# Side chains at the interface of a nanobody and a DUF982 protein

The target is a DUF982 domain-containing protein from the Rhizobium/Agrobacterium group.

Target sequence: MMSDVTEANEALWSAPVRVRVGYGFPETIRGPREALEYLKWRWPVREGTYYIKALKECAACLQRRLPLEKVRETFVLASIEAKMLS

Starting nanobody, numbered sequentially rather than by an antibody scheme: DVQLVESGGGLVQPGGSLRLSCAASGRTSDIYLMGWFRQAPGKEREFIGAINWRSGKTYYAVSEKGRFTISRDNSKNTLYLQMNSLRPEDTAVYYCAALVEYYDSSGYEERLYWGQGTLVTVSS

Predicted structure:
Amino acid sequence: MMSDVTEANEALWSAPVRVRVGYGFPETIRGPREALEYLKWRWPVREGTYYIKALKECAACLQRRLPLEKVRETFVLASIEAKMLS
Amino acid sequence: DVQLVESGGGLVQPGGSLRLSCAASGRTSDIYLMGWFRQAPGKEREFIGAINWRSGKTYYAVSEKGRFTISRDNSKNTLYLQMNSLRPEDTAVYYCAALVEYYDSSGYEERLYWGQGTLVTVSS
């Protein structure tokens, strides 16, 4: 459910990440929950150093074990690795 | 805008070393990450690694572990790739890239800029 930003207490990154899935329209990822959903269900290739790392770190961040901005950087790297940043 | 110019490519024998440079100019204060990619003939462009331009923290693709080192010189706005123990399969065009932050009326975005590439040929 994309209402998790409006659920008030979900942590959001200070700057979102824009990614492009194979539909041609970019989408805005606002935090680790949305990022984890994309990594699990929408990612084009389920392999790569930063794909694996982003999966683990998004999950850990949702359990409050990692800083938000560290996880954002890993997600950006995974996006670069998967060629989803233009 | 950011302009990136790679240099340092050339012909080298197996087992040799090269140091690639990428000089950045223009809107360099908004660079978030810089990185290296390569494209061997007939292959897709492959991520090698990156450095956070502000913190200096480096990130590498697993396949390049131990042979390649990314570094920077902020006073020259220059990214480096030190390549050691080179093999014929390292033959490729090497590209520098910069991820630059922008803020506009539609919000925040990051744009990826590319250099023209520098050819590295590893052959006896």

All structures and outcomes described here come from computation, and none has been measured in the laboratory.

## CDR3 beside target Ala15 and Pro16

Tyr108, in the binder's CDR3 loop, rests against target Ala15. Does binding survive Y108F intact?

Yes, and it is predicted to improve greatly. Phe108 covers target Ala15 and Pro16, and its backbone hydrogen-bonds to target Arg18. Binder Glu101 gains a salt bridge to target Arg72, while binder Tyr103 and Glu110 gain hydrogen bonds to the target backbone at Ser14 and Arg18, respectively. Removing the hydroxyl probably lets the ring settle on this nonpolar patch, drawing the loop along. This variant becomes the template, the best design so far and the base for further replacements.

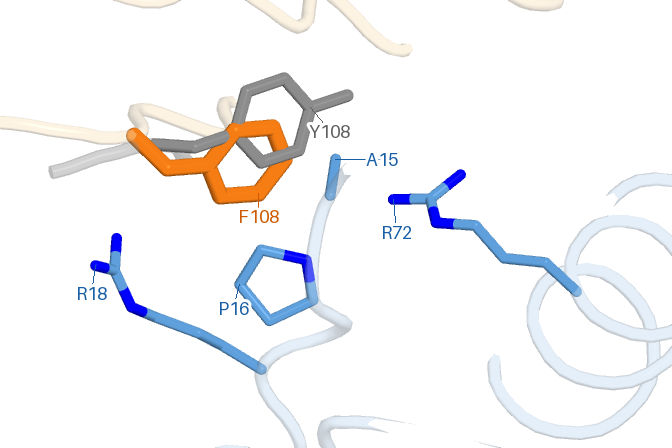
Y108F, with the old side chain in gray, the new one in orange, and target Ala15, Pro16, Arg18 and Arg72 in blue. Throughout, dashed lines are the polar contacts of just the one model drawn; some don't hold up in repeat predictions, and the text doesn't count them.

## Along the target helix from Arg72 to Ile80

Binder Leu33, in CDR1, only grazes target Glu73, Val76, Leu77 and Ile80. Does L33V make the nanobody a weaker binder?

No, predicted binding is about the same, and the template keeps leucine. Val33 sits against target Ile80, but neighboring binder Tyr32 loses its hydrogen bond and packing with target Glu73. The gain and the loss may cancel.

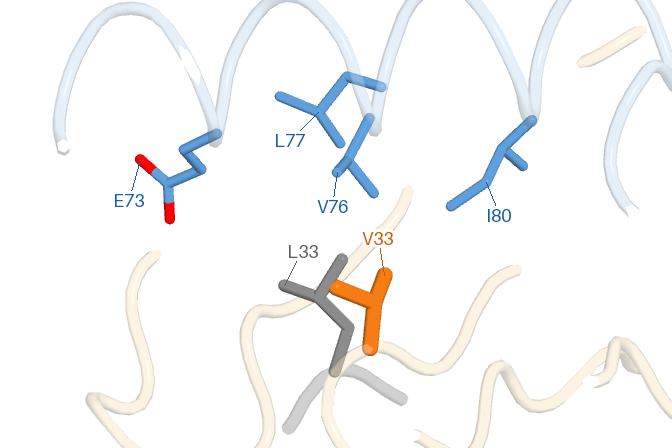
L33V beside target Glu73, Val76, Leu77 and Ile80.

Binder Tyr59, in CDR2, lies against target Tyr50, Glu73 and Leu77 and hydrogen-bonds to Glu73. What does Y59I do to affinity?

It lowers predicted affinity sharply. The variant cannot be placed reliably on the target, so its contacts are unknown. Isoleucine has neither a flat ring nor a side-chain hydrogen-bond donor, and the site probably misses one or both.

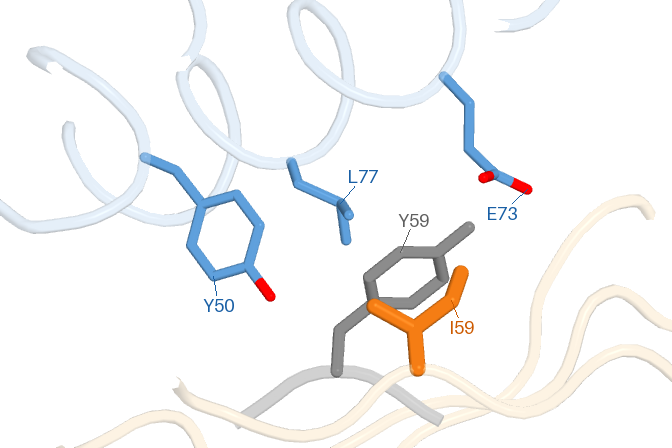
Y59I beside target Tyr50, Glu73 and Leu77.

Binder Glu101, in CDR3, forms a salt bridge with target Arg72. Should you prioritize E101Y when choosing binders to make?

No, deprioritize it, because computed binding falls steeply. Tyr101 still touches and hydrogen-bonds to that arginine, while binder Val62 loses contact with target Thr49. A neutral hydrogen bond appears to be a poor substitute for the charge pair.

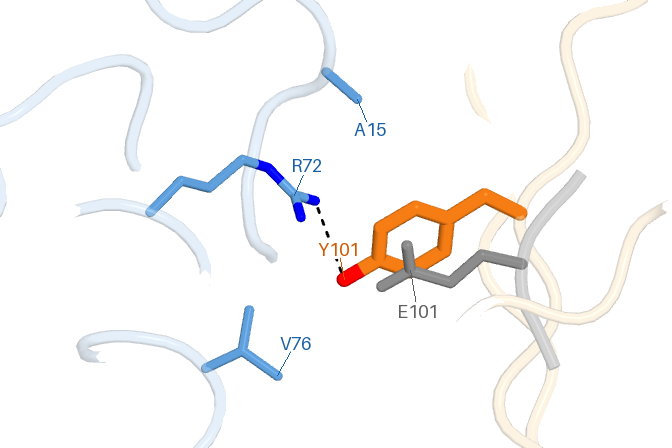
E101Y with target Ala15, Arg72 and Val76.

Binder Tyr32, in CDR1, leans on target Glu73 and Val76 and hydrogen-bonds to Glu73. How would Y32K change the interaction?

It is expected to weaken it greatly, and no dependable model of the complex emerges. Lysine could in principle pair with the glutamate, but its flexible chain probably cannot reproduce the ring's fit against the helix.

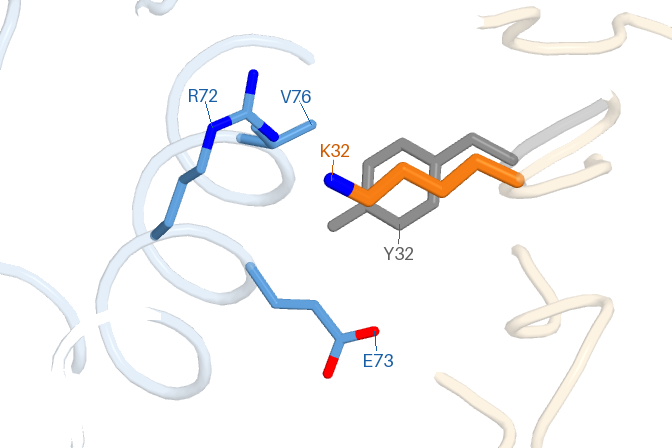
Y32K near target Arg72, Glu73 and Val76.

## Aromatic contacts on the helix and the Ala15 loop

Binder Tyr59 touches target Tyr50, Glu73 and Leu77, while binder Phe108 touches target Ala15, Pro16 and Arg18. Does binding survive Y59F with F108P intact?

No, it is predicted to weaken severely, and the bound arrangement is uncertain. Phenylalanine lacks the hydroxyl that bonds to target Glu73, and proline removes an aromatic ring while constraining the backbone. Either replacement could be responsible.

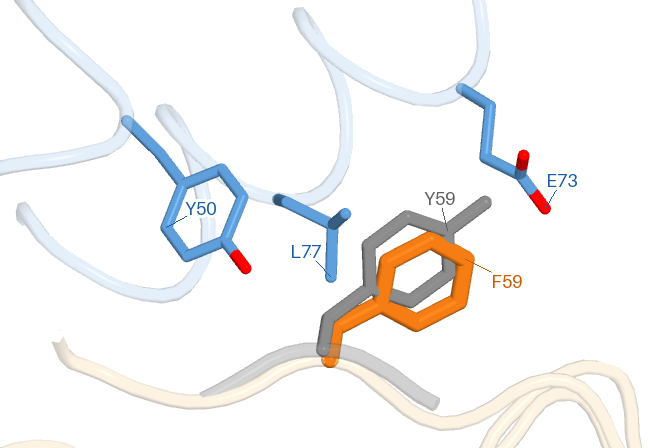
Y59F among target Tyr50, Glu73 and Leu77.

The ring of binder Tyr32 spans target Glu73 and Val76. Does enlarging it with Y32W make the nanobody a weaker binder?

Yes, a much weaker one in the prediction, with no trustworthy structure to inspect. Being aromatic is evidently not enough here. The indole may be too bulky, or may point its donor away from target Glu73.

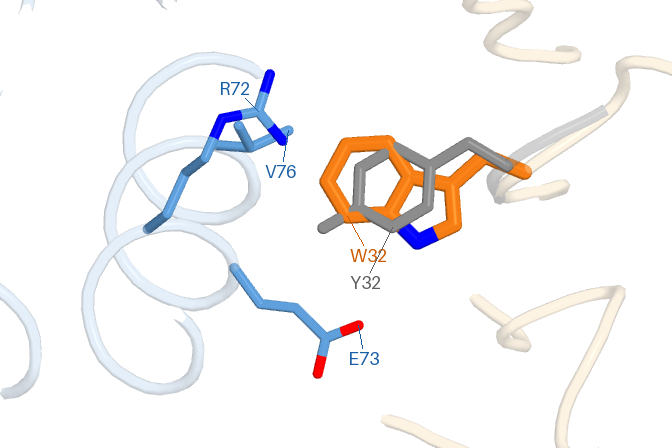
Y32W facing target Arg72, Glu73 and Val76.

Binder Tyr32 contacts the target helix at Glu73 and Val76, and binder Phe108 covers the target loop at Ala15 and Pro16. What does Y32W with F108Q do to affinity?

It lowers modelled affinity greatly and leaves the nanobody's position unresolved. Glutamine seems ill suited to a nonpolar patch, but Y32W alone already causes a large loss, so the effect of F108Q cannot be separated.

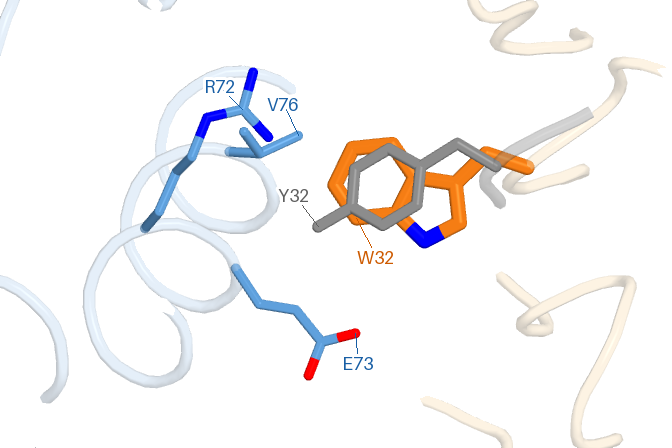
The Y32W replacement of this pair, with target Arg72, Glu73 and Val76.

Binder Tyr32 offers its hydroxyl to target Glu73 and its ring to both Glu73 and Val76. Should you prioritize Y32F?

No, predicted binding falls, though less than with lysine or tryptophan. Phe32 stays against target Val76 but no longer engages Glu73. This suggests that a ring of this size does part of the work and the hydroxyl adds to it.

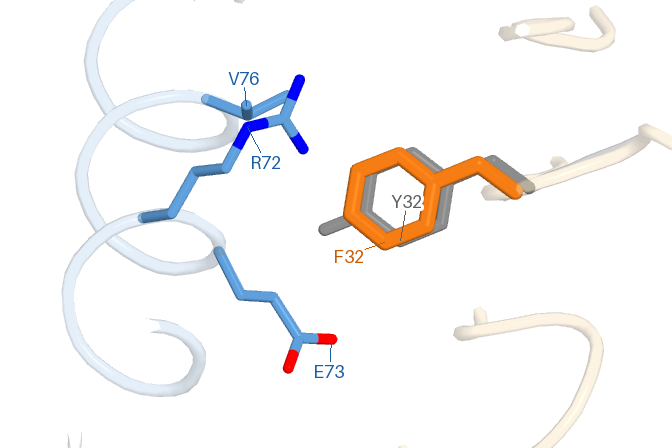
Y32F alongside target Arg72, Glu73 and Val76.

## The CDR3 and CDR2 loops

Binder Asp104, in CDR3, makes no consistent contact with the target. How would D104T change the interaction?

It likely wouldn't, as computed binding stays about level. Thr104 has no regular partner on the target either, which probably explains why the lost charge matters little. The template retains aspartate.

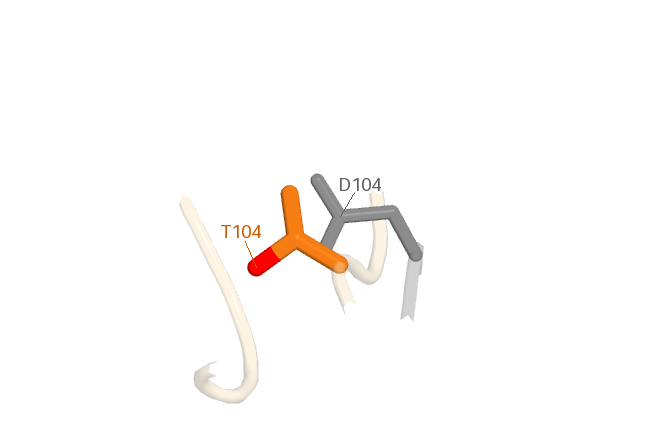
D104T, with no target residue near enough to be drawn.

Binder Tyr59 sits against target Tyr50 and Leu77 while bonding to Glu73. Does binding survive Y59L intact?

No, predicted binding weakens drastically, and no convincing bound structure is found. Leucine fares like isoleucine, suggesting that hydrophobic bulk alone does not satisfy this partly charged site.

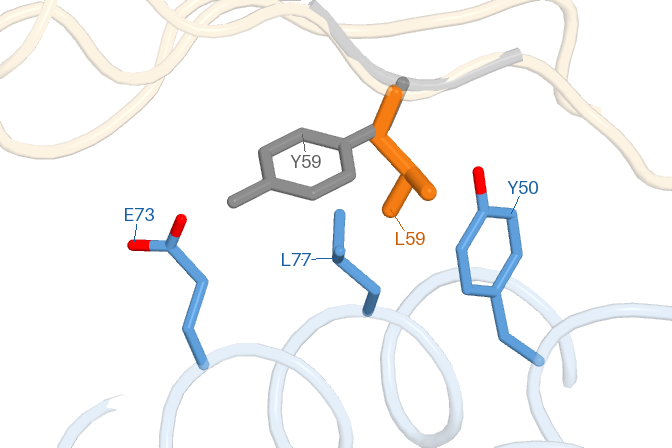
Y59L, laid onto the template's pose, with target Tyr50, Glu73 and Leu77.

Binder Tyr103 touches target Ala15 and bonds to the backbone of Ser14, and binder Phe108 covers target Ala15 and Pro16. Does Y103L with F108L make a weaker binder?

Yes, a far weaker one by computation, with a placement too doubtful to yield contacts. Leucines keep the nonpolar character but give up the broad rings and the hydroxyl, which may loosen the fit on this loop. The share of each replacement is unknown.

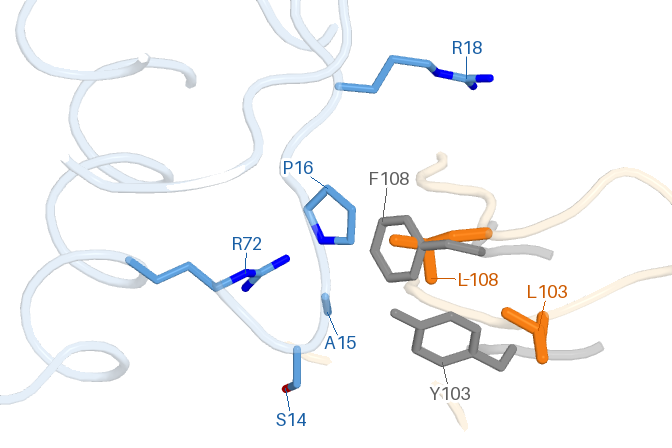
Y103L and F108L with target Ser14, Ala15, Pro16, Arg18 and Arg72.

Binder Tyr59 combines a hydrogen bond to target Glu73 with packing against target Tyr50, Glu73 and Leu77. What does Y59H do to affinity?

It leaves predicted affinity essentially unchanged, and tyrosine stays in the template. His59 loses target Tyr50 but keeps the other contacts, including the hydrogen bond. Set beside isoleucine and leucine, this suggests that a ring able to bond to Glu73 matters more than reaching Tyr50.

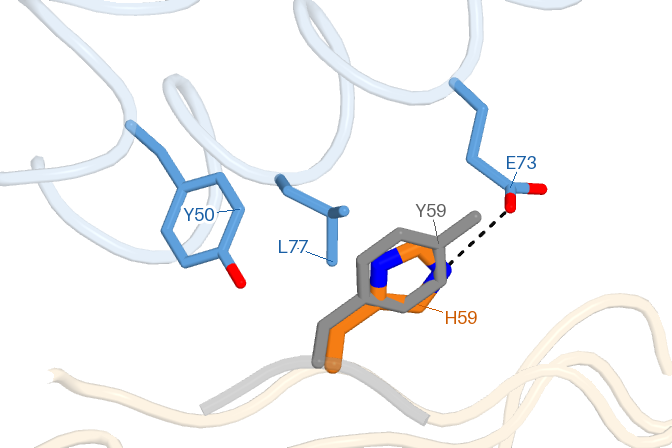
Y59H next to target Tyr50, Glu73 and Leu77.

## Around target Arg18, Arg72 and Glu73

Binder Glu110, in CDR3, forms a salt bridge with target Arg72 and a hydrogen bond to the backbone of target Arg18, on a strand. Should you prioritize E110S?

Yes, predicted binding rises, and this variant becomes the template. Ser110 makes no lasting target contact, and binder Phe108 loses its backbone bond to target Arg18, so the contacts do not explain the gain. One possibility is that stripping water from the glutamate costs more than its interactions repay.

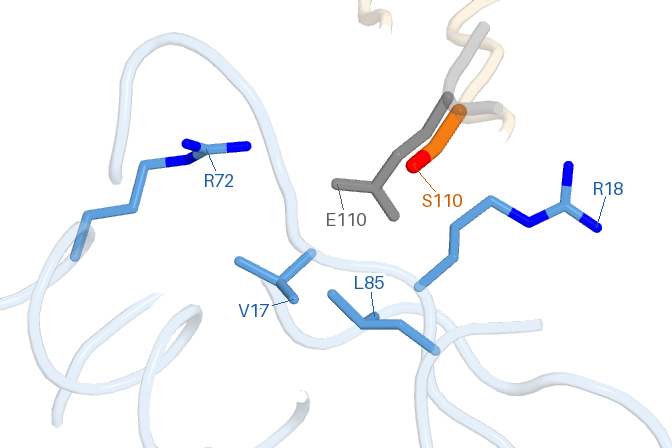
E110S with target Val17, Arg18, Arg72 and Leu85.

In this template, binder Tyr32 still rests on target Val76 and bonds to Glu73. How would Y32D change the interaction?

It would weaken it greatly, according to the prediction, which gives no reliable binding geometry. Aspartate removes the ring and probably brings a negative charge near target Glu73, inviting repulsion.

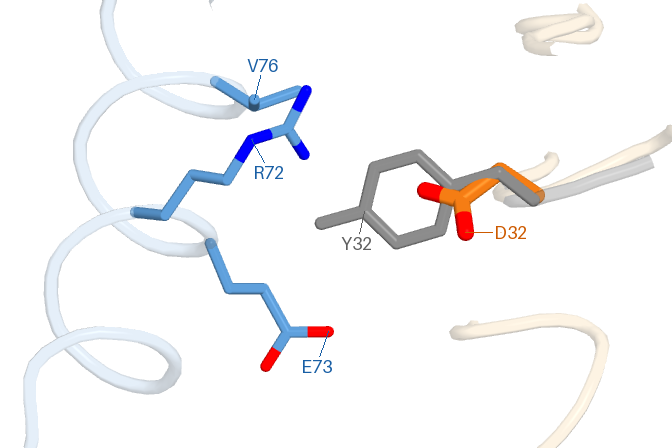
Y32D opposite target Arg72, Glu73 and Val76.

Binder Tyr103 now only hydrogen-bonds to the backbone of target Ser14, and binder Ser110 has no regular target partner. Does binding survive Y103W with S110Q intact?

Yes, and modelled binding improves, so both replacements enter the template. Trp103 trades the hydrogen bond for packing against target Ala15 and Pro16, while Gln110 bonds to the backbone of target Arg18. The larger ring may cover the nonpolar patch better, and glutamine restores a bond without restoring a charge, but neither can be credited alone.

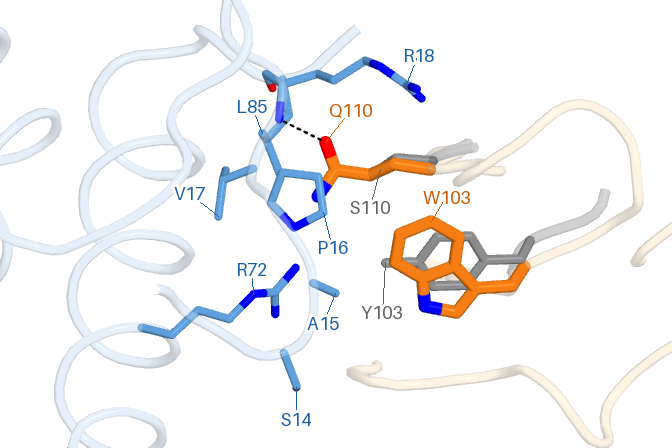
Y103W and S110Q with target Ser14 through Arg18, Arg72 and Leu85.

## The CDR2 and CDR3 sides of the interface

Binder Tyr59 engages target Tyr50, Glu73 and Leu77. Binder Phe108 covers target Ala15 and Pro16 and again bonds through its backbone to Arg18. Does Y59K with F108S make a weaker binder?

Yes, it is predicted to be weaker. Lys59 touches target Leu77 but lies near the like charge of target Lys70, and Ser108 only brushes target Arg18. Binder Tyr32 loses its hold on target Glu73, and binder Arg45 loses its backbone bond to target Lys83. New packing of binder Gln110 against target Val17 and Arg18 apparently cannot compensate, and the loss cannot be assigned to either replacement.

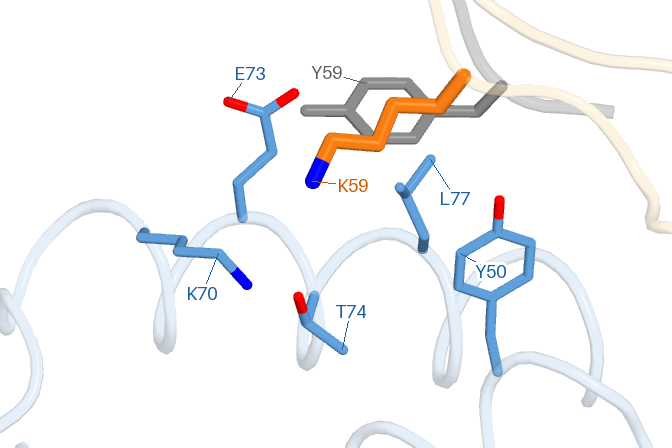
Y59K with target Tyr50, Lys70, Glu73, Thr74 and Leu77.

With binder Tyr59 on target Tyr50, Glu73 and Leu77, and binder Phe108 on target Ala15 and Pro16, what does Y59L with F108P do to affinity?

It lowers computed affinity by a wide margin. Leu59 touches only target Glu73, and Pro108 only target Pro16. Binder Tyr32 and Arg45 again lose their links to target Glu73 and Lys83. Binder Glu109 gains a salt bridge to target Arg18, and binder Gln110 bonds to the backbone of target Pro16, but these seem unable to replace the rings. Y59L was already very costly alone, so proline's contribution is unclear.

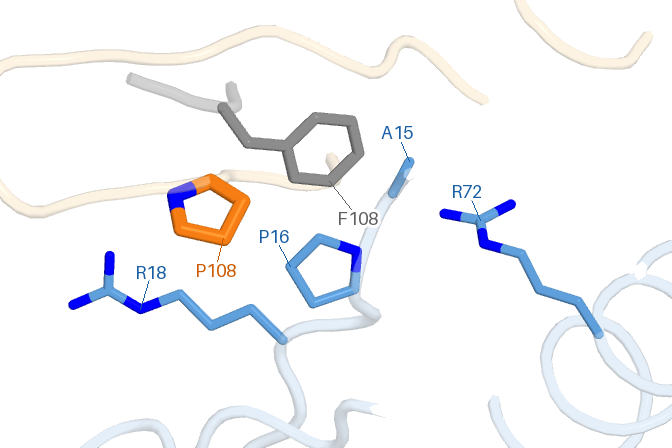
F108P with target Ala15, Pro16, Arg18 and Arg72.

Binder Lys57, in CDR2, has no persistent contact with the target. Should you prioritize K57S?

There is no particular reason to, since expected binding is about the same. Ser57 does not engage the target either, so this side chain probably contributes little. The template keeps lysine.

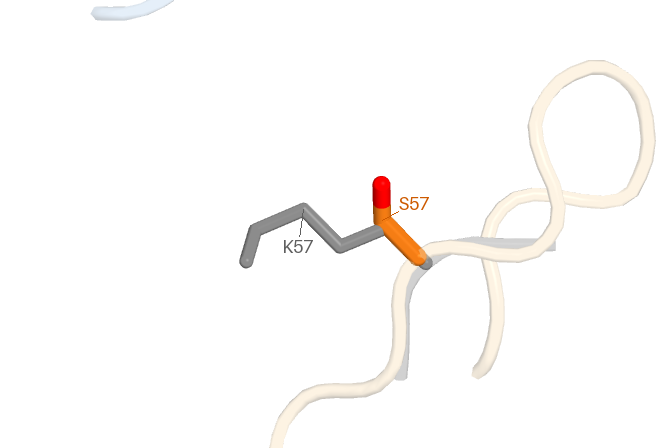
K57S, with no target residue close enough to show.

## What the predictions favor for this target

The best design overall carries Y103W, Y108F and E110Q relative to the start, and is predicted to bind far better than the starting nanobody.

Its sequence is: DVQLVESGGGLVQPGGSLRLSCAASGRTSDIYLMGWFRQAPGKEREFIGAINWRSGKTYYAVSEKGRFTISRDNSKNTLYLQMNSLRPEDTAVYYCAALVEYWDSSGFEQRLYWGQGTLVTVSS

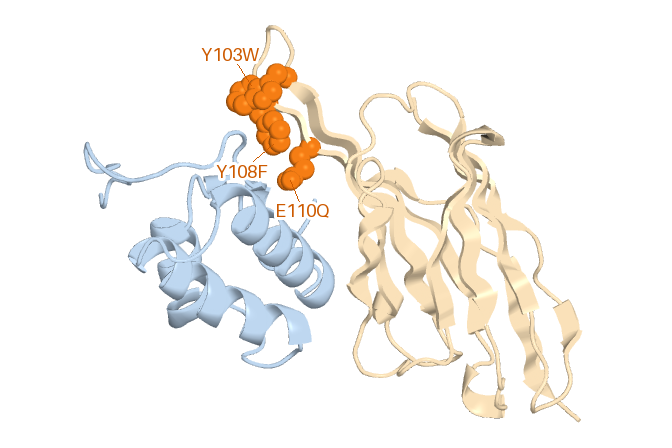
The whole final complex, with the target in pale blue, the binder in pale orange, and side chains that differ from the start as orange spheres.

On the target helix, the predictions favor rings that also hydrogen-bond to Glu73: tyrosine at binder position 32, and tyrosine or histidine at 59. They also favor glutamate at binder position 101, opposite target Arg72. Over target Ala15 and Pro16, they favor phenylalanine at 108 and tryptophan at 103, the latter tested only together with glutamine at 110. Position 110 appears to prefer a neutral polar side chain, even at the price of a salt bridge.

Untested contacts complete the modelled interface. Binder Phe37 and Phe47 meet target Ile80, binder Phe47 and Tyr60 engage target Tyr50, and binder Glu44 and Arg45 hold target Lys83. Binder Asn52, Val62 and Leu99 contact target Glu73, Thr49 and Leu85, respectively. The replacements tried at binder positions 33, 57 and 104 make little predicted difference.

The predictions argue against a charge, a larger ring or a missing hydroxyl at binder position 32, against leucine or isoleucine at 59, and against tyrosine at 101 or 108. Every variant without an aromatic ring at 108 also fares worse, although each carries a second replacement.